# Fitting an antibody Fv to a MEKHLA domain

The binder covers a largely acidic surface made of helices, loops and neighboring strands on a MEKHLA domain-containing protein from an Actinomycetota bacterium.

Target sequence: MTSLDPGEWRRLIAASYALALGEELCAPDDLDDFSGVVLCHDTAADPVFVYANQAAVRLWQRPLLGTPSRLTAPPEARSERAAALNSQTVVRGYTGVRIAASGRRFRILDATVWPVTDEQGTVCGQAAVFDSTEPVEG

Starting Fv, heavy and light variable domains: VH: EVQLVESGGGLVQPGGSLRLSCAASGFTVSDSAIHWVRQSPGKGLEWVARINPRYGFTRYADSVKGRFTISADTSKNTAYLQMNSLRAEDTAIYYCSRFIFGRLYTTDYWGQGTLVTVSS VL: DIQMTQSPILLSASVGDRVTITCRASQDISYYLAWYQQRTNGSPRLLIYSAKNLASGVPSRFSGSRSGTDFTLTISSLQPEDEADYYCQQLESGRTTFGAGTKVEIK

The two are predicted to dock like this:
């Protein structure tokens, strides 16, 4: 399950978006160059990214796959991030402060977060999409 | 009730232009990807383009890339297909549609189609 | 692009017959295939999604199956209202493609 190939993760992410929100985000093979940031982490106790598109890598200025998702937030924001995103439900309008590899801080605006389910209906990840940020002074 | 209504088809000469409209009701067009699919005489269905209006994301079939532009006006709950440099092979019934990629769902929505004829 | 080879192009059968239409994908598409019905002067209507699941409101005489890259639509007992064109569509790739279609005629 946790060792799904990248093609299967893209399919699950896109299909789960449609299931959870009733609307199509894009085709699975469009996720990599999708105009907005798309991310997905697994359901481990300390979740790691299993998918990050080109926009995500550019925004954080670092490779994301295989790294703990909590490290995208500055240390002081990690508890609140974890609490806000620890459910198996859809979250709309999510905002939160994040930090890029350079130390640059920014705020995510209006993100959508959804559970990713496998073919058996078991939640295997949590994905997010957004296309808006604003700088945050540091 | 979800409905999609196409309009704007007609007769046009090769090299001409035409704009098709897809008026949506029963859902907000900004919340859903909209596709154009065409069906030419004696041929099957061919996907043409899609737009996700919320993110401004578009895709085109190779046969129309550079000549057709898909867009949406959320204030009118309407998607459009601007067709330029039209060719005889673009002659078809054009449907707008809402369907989903991947393993999903019990329902699709199609309009009734609008005929585009490209002929001298 | 992924090619969908659909057969037969034309099928003539009697009411009550079991009818089978096939599509073969040029590469693996998992279960990401849909079947559509289009009656004369009508728009396409979804019959089967995810290769094997019946769409809402579709009669149970329709079914779909997959074996590798080969997909089958079956009508267990053909009815007069089933006279139509039928298309498969792959939904694996964002450059989605359809089979060439099968016309089903009642003898």
């Amino acid at each position: 399950m946790t060792s799904l190939d990248p093609g299967e993760w893209r399919r699950l992410i896109a299909a789960s978006y449609a299931l959870a929100l009733g609307e199509e985000l894009c085709a699975p093979d469009d996720l990599d160059d999708f105009s907005g940031v798309v991310l997905c982490h697994d359901t481990a106790a300390d979740p790691v990214f299993v998918y990050a598109n080109q926009a995500a890598v550019r925004l954080w200025q670092r490779p994301l796959l295989g790294t703990p998702s909590r490290l995208t937030a500055p240390p002081e924001a990690r508890s609140e991030r974890a609490a806000a995103l620890n459910s198996q439900t859809v979250v709309r309008g999510y905002t939160g402060v994040r930090i890029a590899a350079s130390g640059r801080r920014f705020r995510i605006l209006d993100a959508t977060v959804w559970p990713v389910t496998d073919e058996q209906g078991t939640v295997c990840g949590q994905a997010a999409v957004f296309d808006s940020t604003e700088p945050v002074e540091g | 009730e979800v409905q999609l209504v196409e309009s704007g088809g007609g007769l046009v000469q090769p090299g001409g232009s035409l704009r098709l409209s897809c008026a949506a009701s029963g859902f907000t067009v900004s919340d859903s990807a909209i596709h154009w699919v065409r069906q030419s005489p004696g041929k099957g269905l061919e996907w043409v383009a899609r737009i996700n209006p919320r993110y401004g994301f578009t895709r085109y079939a190779d046969s129309v890339k550079g000549r057709f532009t898909i867009s949406a006006d959320t204030s009118k709950n309407t998607a459009y297909l601007q067709m330029n440099s039209l060719r005889a092979e673009d002659t078809a019934i054009y449907y707008c549609s809402r369907f989903i990629f991947g393993r999903l769902y019990t329902t699709d929505y199609w309009g009734q189609g609008t005929l585009v004829t490209v002929s001298s | 692009d992924i090619q969908m080879t659909q057969s037969p192009i034309l099928l003539s059968a009697s009411v009550g017959d079991r009818v089978t239409i096939t599509c073969r994908a040029s590469q693996d598409i998992s279960y990401y295939l849909a079947w559509y019905q289009q009656r004369t002067n009508g728009s396409p209507r979804l019959l089967i999604y995810s290769a094997k699941n019946l769409a809402s409101g579709v009669p149970s005489r329709f079914s779909g199956s997959r074996s590798g890259t080969d997909f089958t639509l079956t009508i267990s007992s053909l009815q007069p209202e089933d006279e139509a064109d039928y298309y498969c569509q792959q939904l694996e790739s964002g450059r989605t493609t359809f089979g060439a279609g099968t016309k089903v005629e009642i003898k």

Numbering runs sequentially along each chain rather than following an antibody scheme, and binder residues are marked heavy or light. Each mutant is built on and compared with the template, the best design so far. All structures and effects described here are model predictions, untested by experiment.

## Mutant 1

Q: Heavy D31 grazes target E23, while light S93 and the backbone of light G94 hydrogen-bond to target D29. What follows from heavy D31→Y + light S93→P + light G94→A?

A: Computed binding drops sharply, and the template stays. The mutant cannot be placed reliably on the target. Proline and alanine may restrict the CDR-L3 backbone where it meets D29, but the three mutations cannot be judged separately.

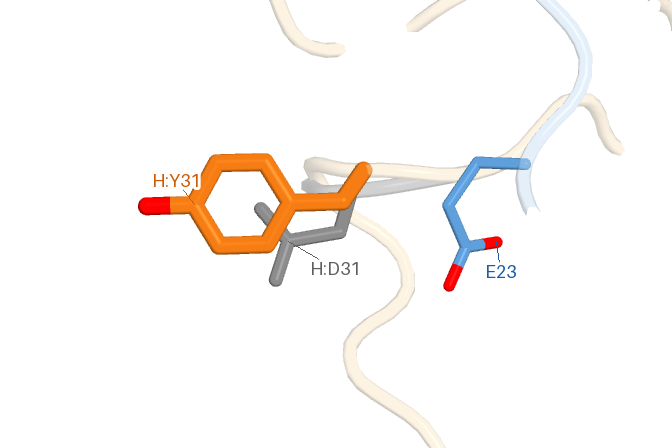
Heavy D31→Y is shown by target E23, with the old side chain gray, the new one orange and target residues blue, as in all close-ups. Throughout, dashed lines are the polar contacts of just the one model drawn; some don't hold up in repeat predictions, and the text doesn't count them.

## Mutant 2

Q: Heavy D31 sits at the edge of target E23, and light E92 forms a salt bridge with target R11. Heavy Y55 lies against target L25, F34, V129 and D131, with a backbone hydrogen bond to S35. How does heavy D31→G + heavy Y55→F + light E92→Q fare?

A: It outperforms the template in silico and replaces it. Heavy G31 still grazes E23, and light Q92 holds R11 through a hydrogen bond. Heavy F55 keeps the tyrosine's contacts and adds target F130, while heavy R54 gains a hydrogen bond to target T112.

Phenylalanine may suit this largely nonpolar patch because it has no hydroxyl to bury, and removing two acids may ease repulsion from an acidic target. The credit belongs to the set.

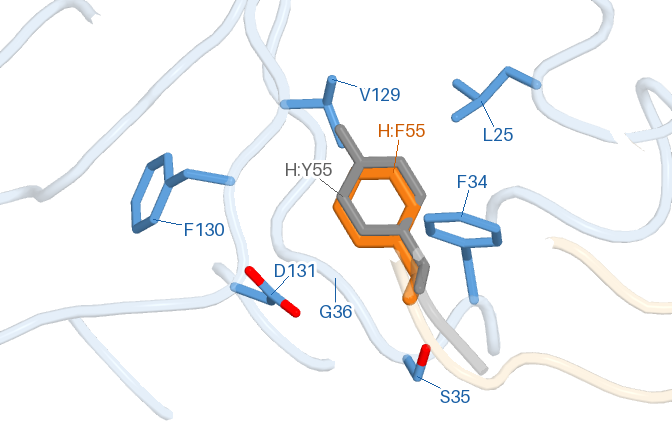
Heavy Y55→F is shown with target L25, F34, S35, G36, V129, F130 and D131.

## Mutant 3

Q: Heavy I100 lightly contacts target A18, G22 and E23, light S93 now just brushes target A27 and D29, and light D28 has no lasting partner. What does heavy I100→D + light D28→W + light S93→T do?

A: It is predicted to weaken binding greatly and is dropped. No dependable bound arrangement emerges. An aspartate near target E23 could be repelled, and a branched threonine could crowd light position 93, though neither idea is tested alone.

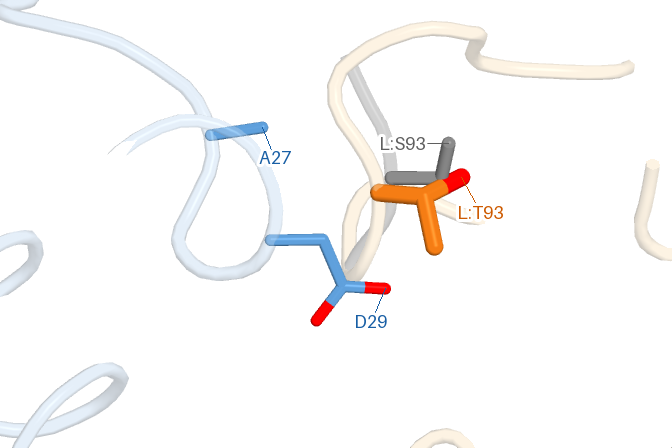
Light S93→T is shown with target A27 and D29.

## Mutant 4

Q: Heavy S32 rests against target E23 and hydrogen-bonds to the backbone of E24. Light D28 and light L91 make no persistent contact. Where does heavy S32→A + light D28→E + light L91→W lead?

A: This is a much poorer predicted binder, so the template stands. Heavy A32 and light E28 do not engage the target, and light W91 only skims target A27 and P28. Heavy A33 loses its backbone hydrogen bond with target E24, and heavy F55 loses target F130. The serine hydroxyl may help anchor CDR-H1, although the bulky tryptophan could also be responsible.

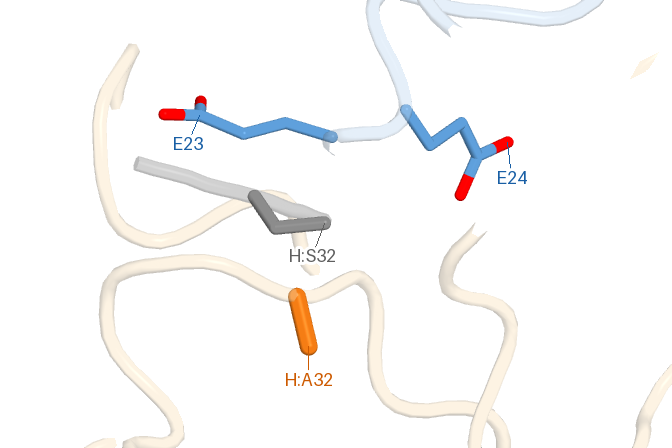
Heavy S32→A is shown with target E23 and E24.

## Mutant 5

Q: The ring of heavy F57 lies against target D30, F34 and S35. What is the effect of heavy F57→K alone?

A: The mutation is computed to be strongly unfavorable and is not kept. The lysine trades those contacts for a hydrogen bond to the backbone of target D33. Heavy F55 loses target F130, while light D28 gains a salt bridge with target R11. Even amid acidic residues, a flexible positive side chain seems unable to replace the close fit of a phenyl ring.

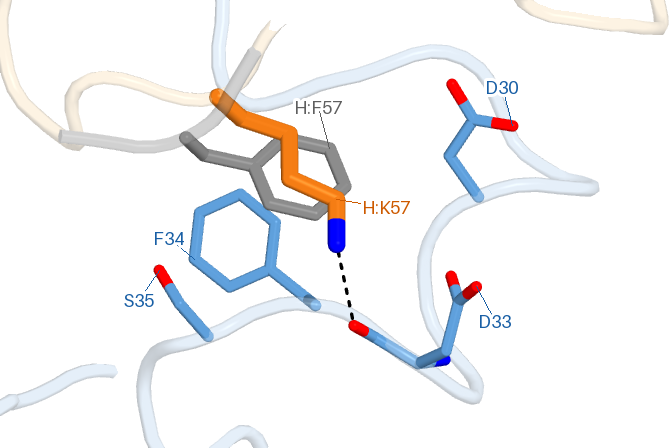
Heavy F57→K is shown with target D30, D33, F34 and S35.

## Mutant 6

Q: Heavy R103 hydrogen-bonds to the backbone of target T117 and D118 and leans on E119. What happens when heavy R103→E reverses its charge?

A: Computed binding is essentially unchanged, and the template is retained. The glutamate loses those bonds and sits near the like charge of target E119. That this costs so little suggests a peripheral site where water can screen the charges.

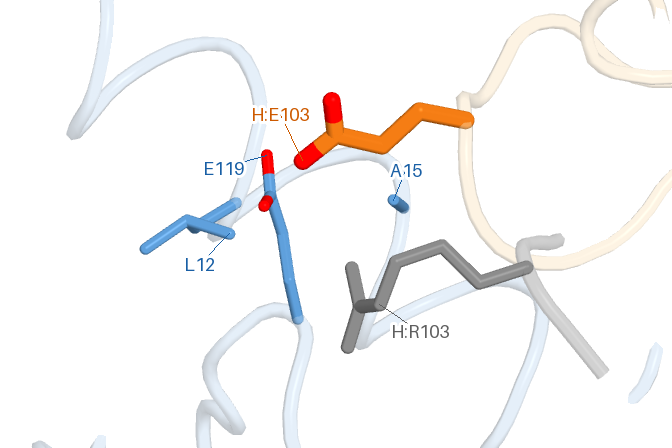
Heavy R103→E is shown with target L12, A15 and E119.

## Mutant 7

Q: Heavy R50 forms a salt bridge with target D30, heavy R103 reaches target T117 through E119, and light Y31 has no stable contact. How does heavy R50→P + heavy R103→T + light Y31→V compare?

A: It performs about as well as the template in silico and is not adopted. None of the new residues holds the target. Heavy R54 exchanges its hydrogen bond to target T112 for a salt bridge with D131. The bridge from heavy 50 appears dispensable in this combination, perhaps because heavy R59 can also pair with D30.

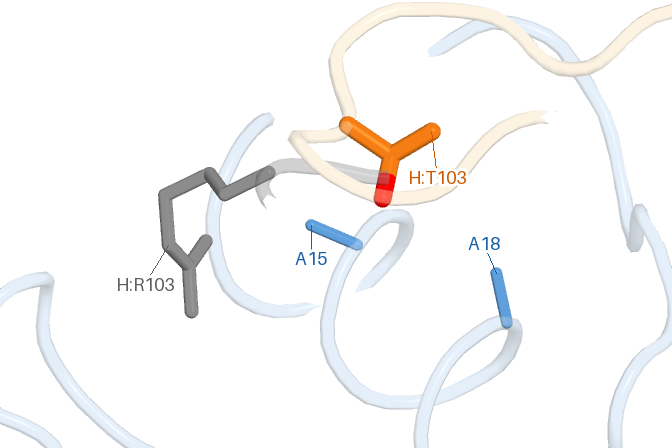
Heavy R103→T is shown with target A15 and A18.

## Mutant 8

Q: Heavy R54 binds target D110 through a salt bridge and a hydrogen bond to its backbone, and also hydrogen-bonds to T112. Heavy F57 covers target D30, F34 and S35, and heavy F99 grazes E24. What comes of heavy R54→P + heavy F57→Y + heavy F99→W?

A: The mutant underperforms badly in silico and is discarded. Its position on the target is uncertain. Proline cannot supply the arginine's polar contacts and may distort CDR-H2, but either enlarged aromatic side chain could contribute too.

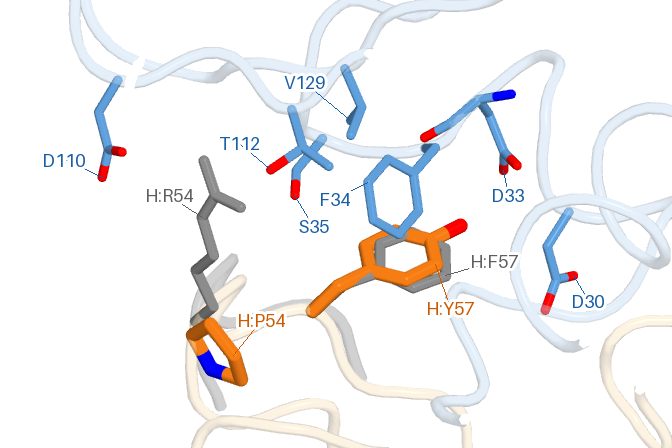
Heavy F57→Y and heavy R54→P are shown with target D30, D33, F34, S35, D110, T112 and V129.

## Mutant 9

Q: Heavy L104, in CDR-H3, makes only glancing contact with target L19. What does heavy L104→G do?

A: Computed binding goes up, and this mutant becomes the template. The glycine has no steady partner, but light D28 gains a salt bridge with target R11 and light Q92 settles against target P28. The benefit is probably indirect: a smaller, more flexible residue may let the light chain seat more closely.

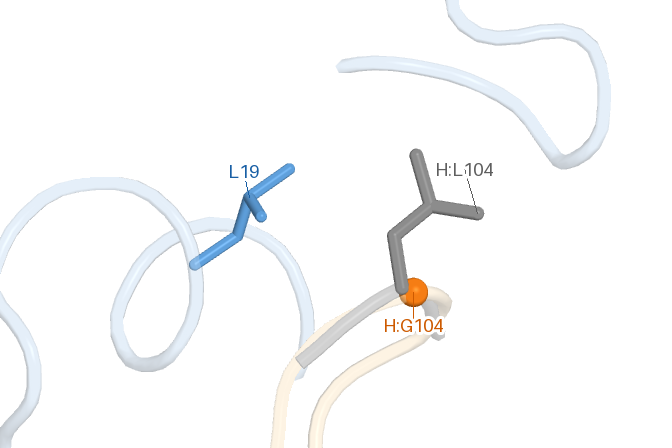
Heavy L104→G is shown with target L19.

## Mutant 10

Q: Light S93 brushes target A27 and D29. How does light S93→K affect the complex?

A: It is predicted to weaken binding severely, so the serine stays. No credible placement is found, despite the chance of pairing lysine with D29. Proline and threonine here also appeared in much poorer predicted binders, alongside other mutations. The position may have room only for a small residue that preserves the loop's shape.

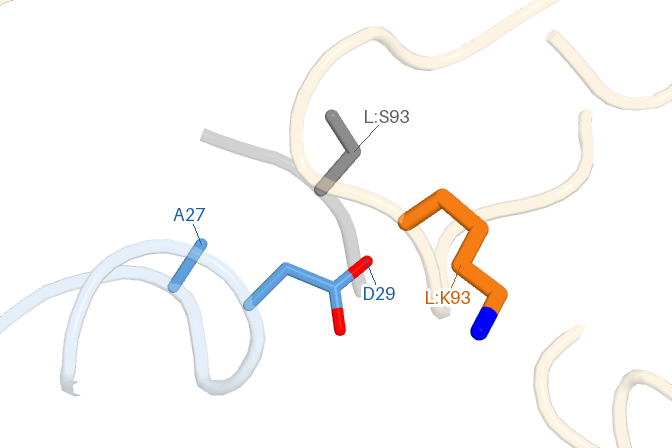
Light S93→K is shown with target A27 and D29.

## Mutant 11

Q: Light I29, in CDR-L1, has marginal contact with target R11. What results from light I29→Q?

A: Computed binding falls steeply, and the template is unchanged. The model cannot settle on how this mutant binds. So small a contact does not explain the loss. A hydrophobic residue here commonly points inward to support CDR-L1, and a polar glutamine may undermine that support.

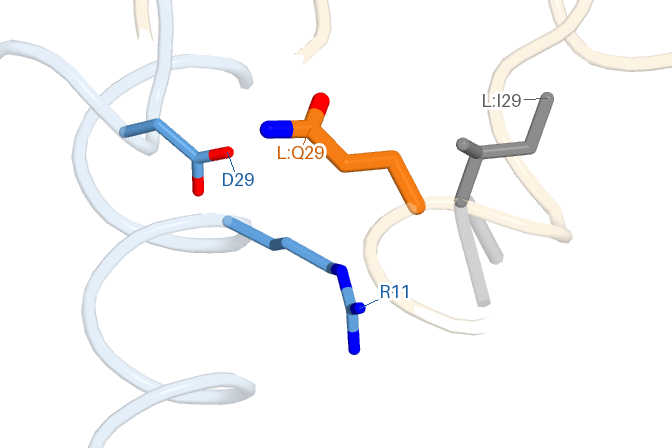
Light I29→Q is shown with target R11 and D29.

## Mutant 12

Q: Heavy R50 pairs with target D30, and heavy F99 skims target E24. Light Y32 lies against target R11 and P28 and hydrogen-bonds to the R11 backbone. How does heavy R50→K + heavy F99→Y + light Y32→W fare?

A: It is a better predicted binder and takes over as the template. Heavy K50 preserves the salt bridge, and heavy Y99 still only skims E24. Light W32 gives up the hydrogen bond but spreads across target R11, A14, A15 and P28, while heavy F57 loses target S35. The broader ring plausibly suits the small nonpolar side chains on this helix, though its contribution is not isolated.

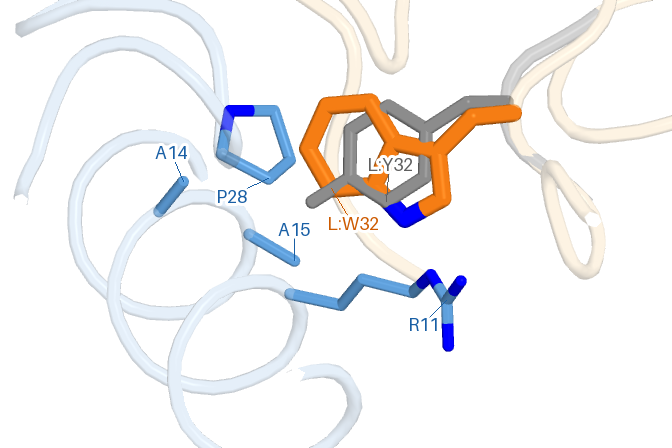
Light Y32→W is shown with target R11, A14, A15 and P28.

## Mutant 13

Q: Heavy N52 hydrogen-bonds to the backbone of target E24 and L25. Heavy G102 lightly touches target A15 and A18, and light Y31 grazes target E119. What is the result of heavy N52→M + heavy G102→V + light Y31→L?

A: Predicted binding stays about level, and the template is kept. Heavy M52 rests on L25, heavy V102 fits against A15, A18 and L19, and light L31 loses contact. Heavy R54 loses a salt bridge to target D131, and light W32 loses target A14. The added nonpolar contact may roughly offset these losses and the missing hydrogen bonds.

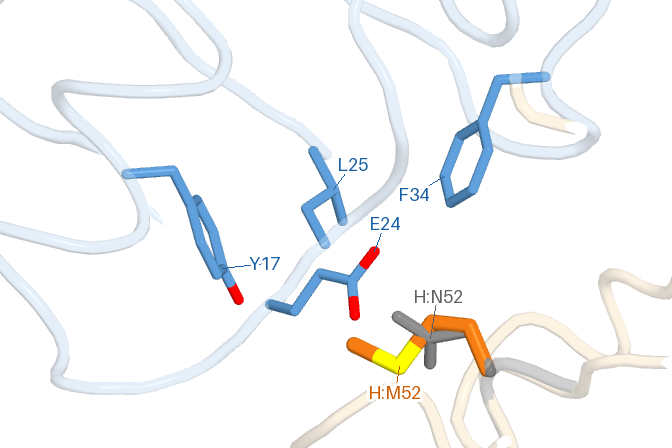
Heavy N52→M is shown with target Y17, E24, L25 and F34.

## Mutant 14

Q: Heavy F57 lies on target D30 and F34, light I29 grazes target R11, and light W32 covers target R11, A14, A15 and P28. What does heavy F57→L + light I29→E + light W32→E bring?

A: The combination is computed to be highly unfavorable and is set aside. It yields no trustworthy complex. The glutamates might have paired with R11, but the mutant removes two contacting rings and puts a charge in CDR-L1's likely hydrophobic support. Any of these could account for the drop.

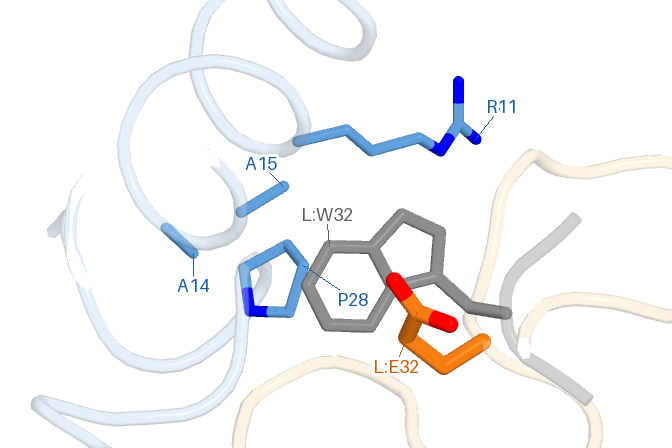
Light W32→E is shown with target R11, A14, A15 and P28.

## The resulting design

Mutant 12 is the best overall, a far better predicted binder than the start, with a confidently modelled interface. It carries heavy D31→G + R50→K + Y55→F + F99→Y + L104→G and light Y32→W + E92→Q.

Final sequence: VH: EVQLVESGGGLVQPGGSLRLSCAASGFTVSGSAIHWVRQSPGKGLEWVAKINPRFGFTRYADSVKGRFTISADTSKNTAYLQMNSLRAEDTAIYYCSRYIFGRGYTTDYWGQGTLVTVSS VL: DIQMTQSPILLSASVGDRVTITCRASQDISYWLAWYQQRTNGSPRLLIYSAKNLASGVPSRFSGSRSGTDFTLTISSLQPEDEADYYCQQLQSGRTTFGAGTKVEIK

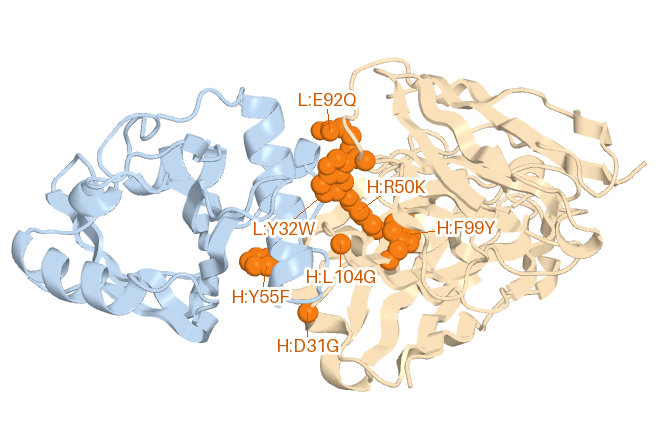
The whole final complex is shown with the target pale blue, the binder pale orange and side chains that differ from the start as orange spheres.

## What the predictions favor for this target

The predictions favor aromatic rings at two patches. Heavy F55 and F57 cover the region around target F34, with F55 extending to L25, V129 and F130. Light W32 covers target R11, A14, A15 and P28.

Polar contacts surround these rings. Heavy S32, A33, H35 and N52 hydrogen-bond to target E24, and light Q92 to target R11 and D29. Basic side chains meet the acids: heavy R54 at target D110 and D131, heavy R59 at D30 and D33, and heavy K50 at D30. Heavy 103 tolerates even charge reversal, and heavy 50 and 52 can change within some combinations at no net predicted cost.

Residues with little contact matter too: the predictions prefer glycine to leucine at heavy 104, a small serine at light 93 and a hydrophobic isoleucine at light 29. The clearest things to avoid are lysine at heavy 57 or light 93 and glutamine at light 29. A nearby acid on the target is not reason enough to add a positive charge.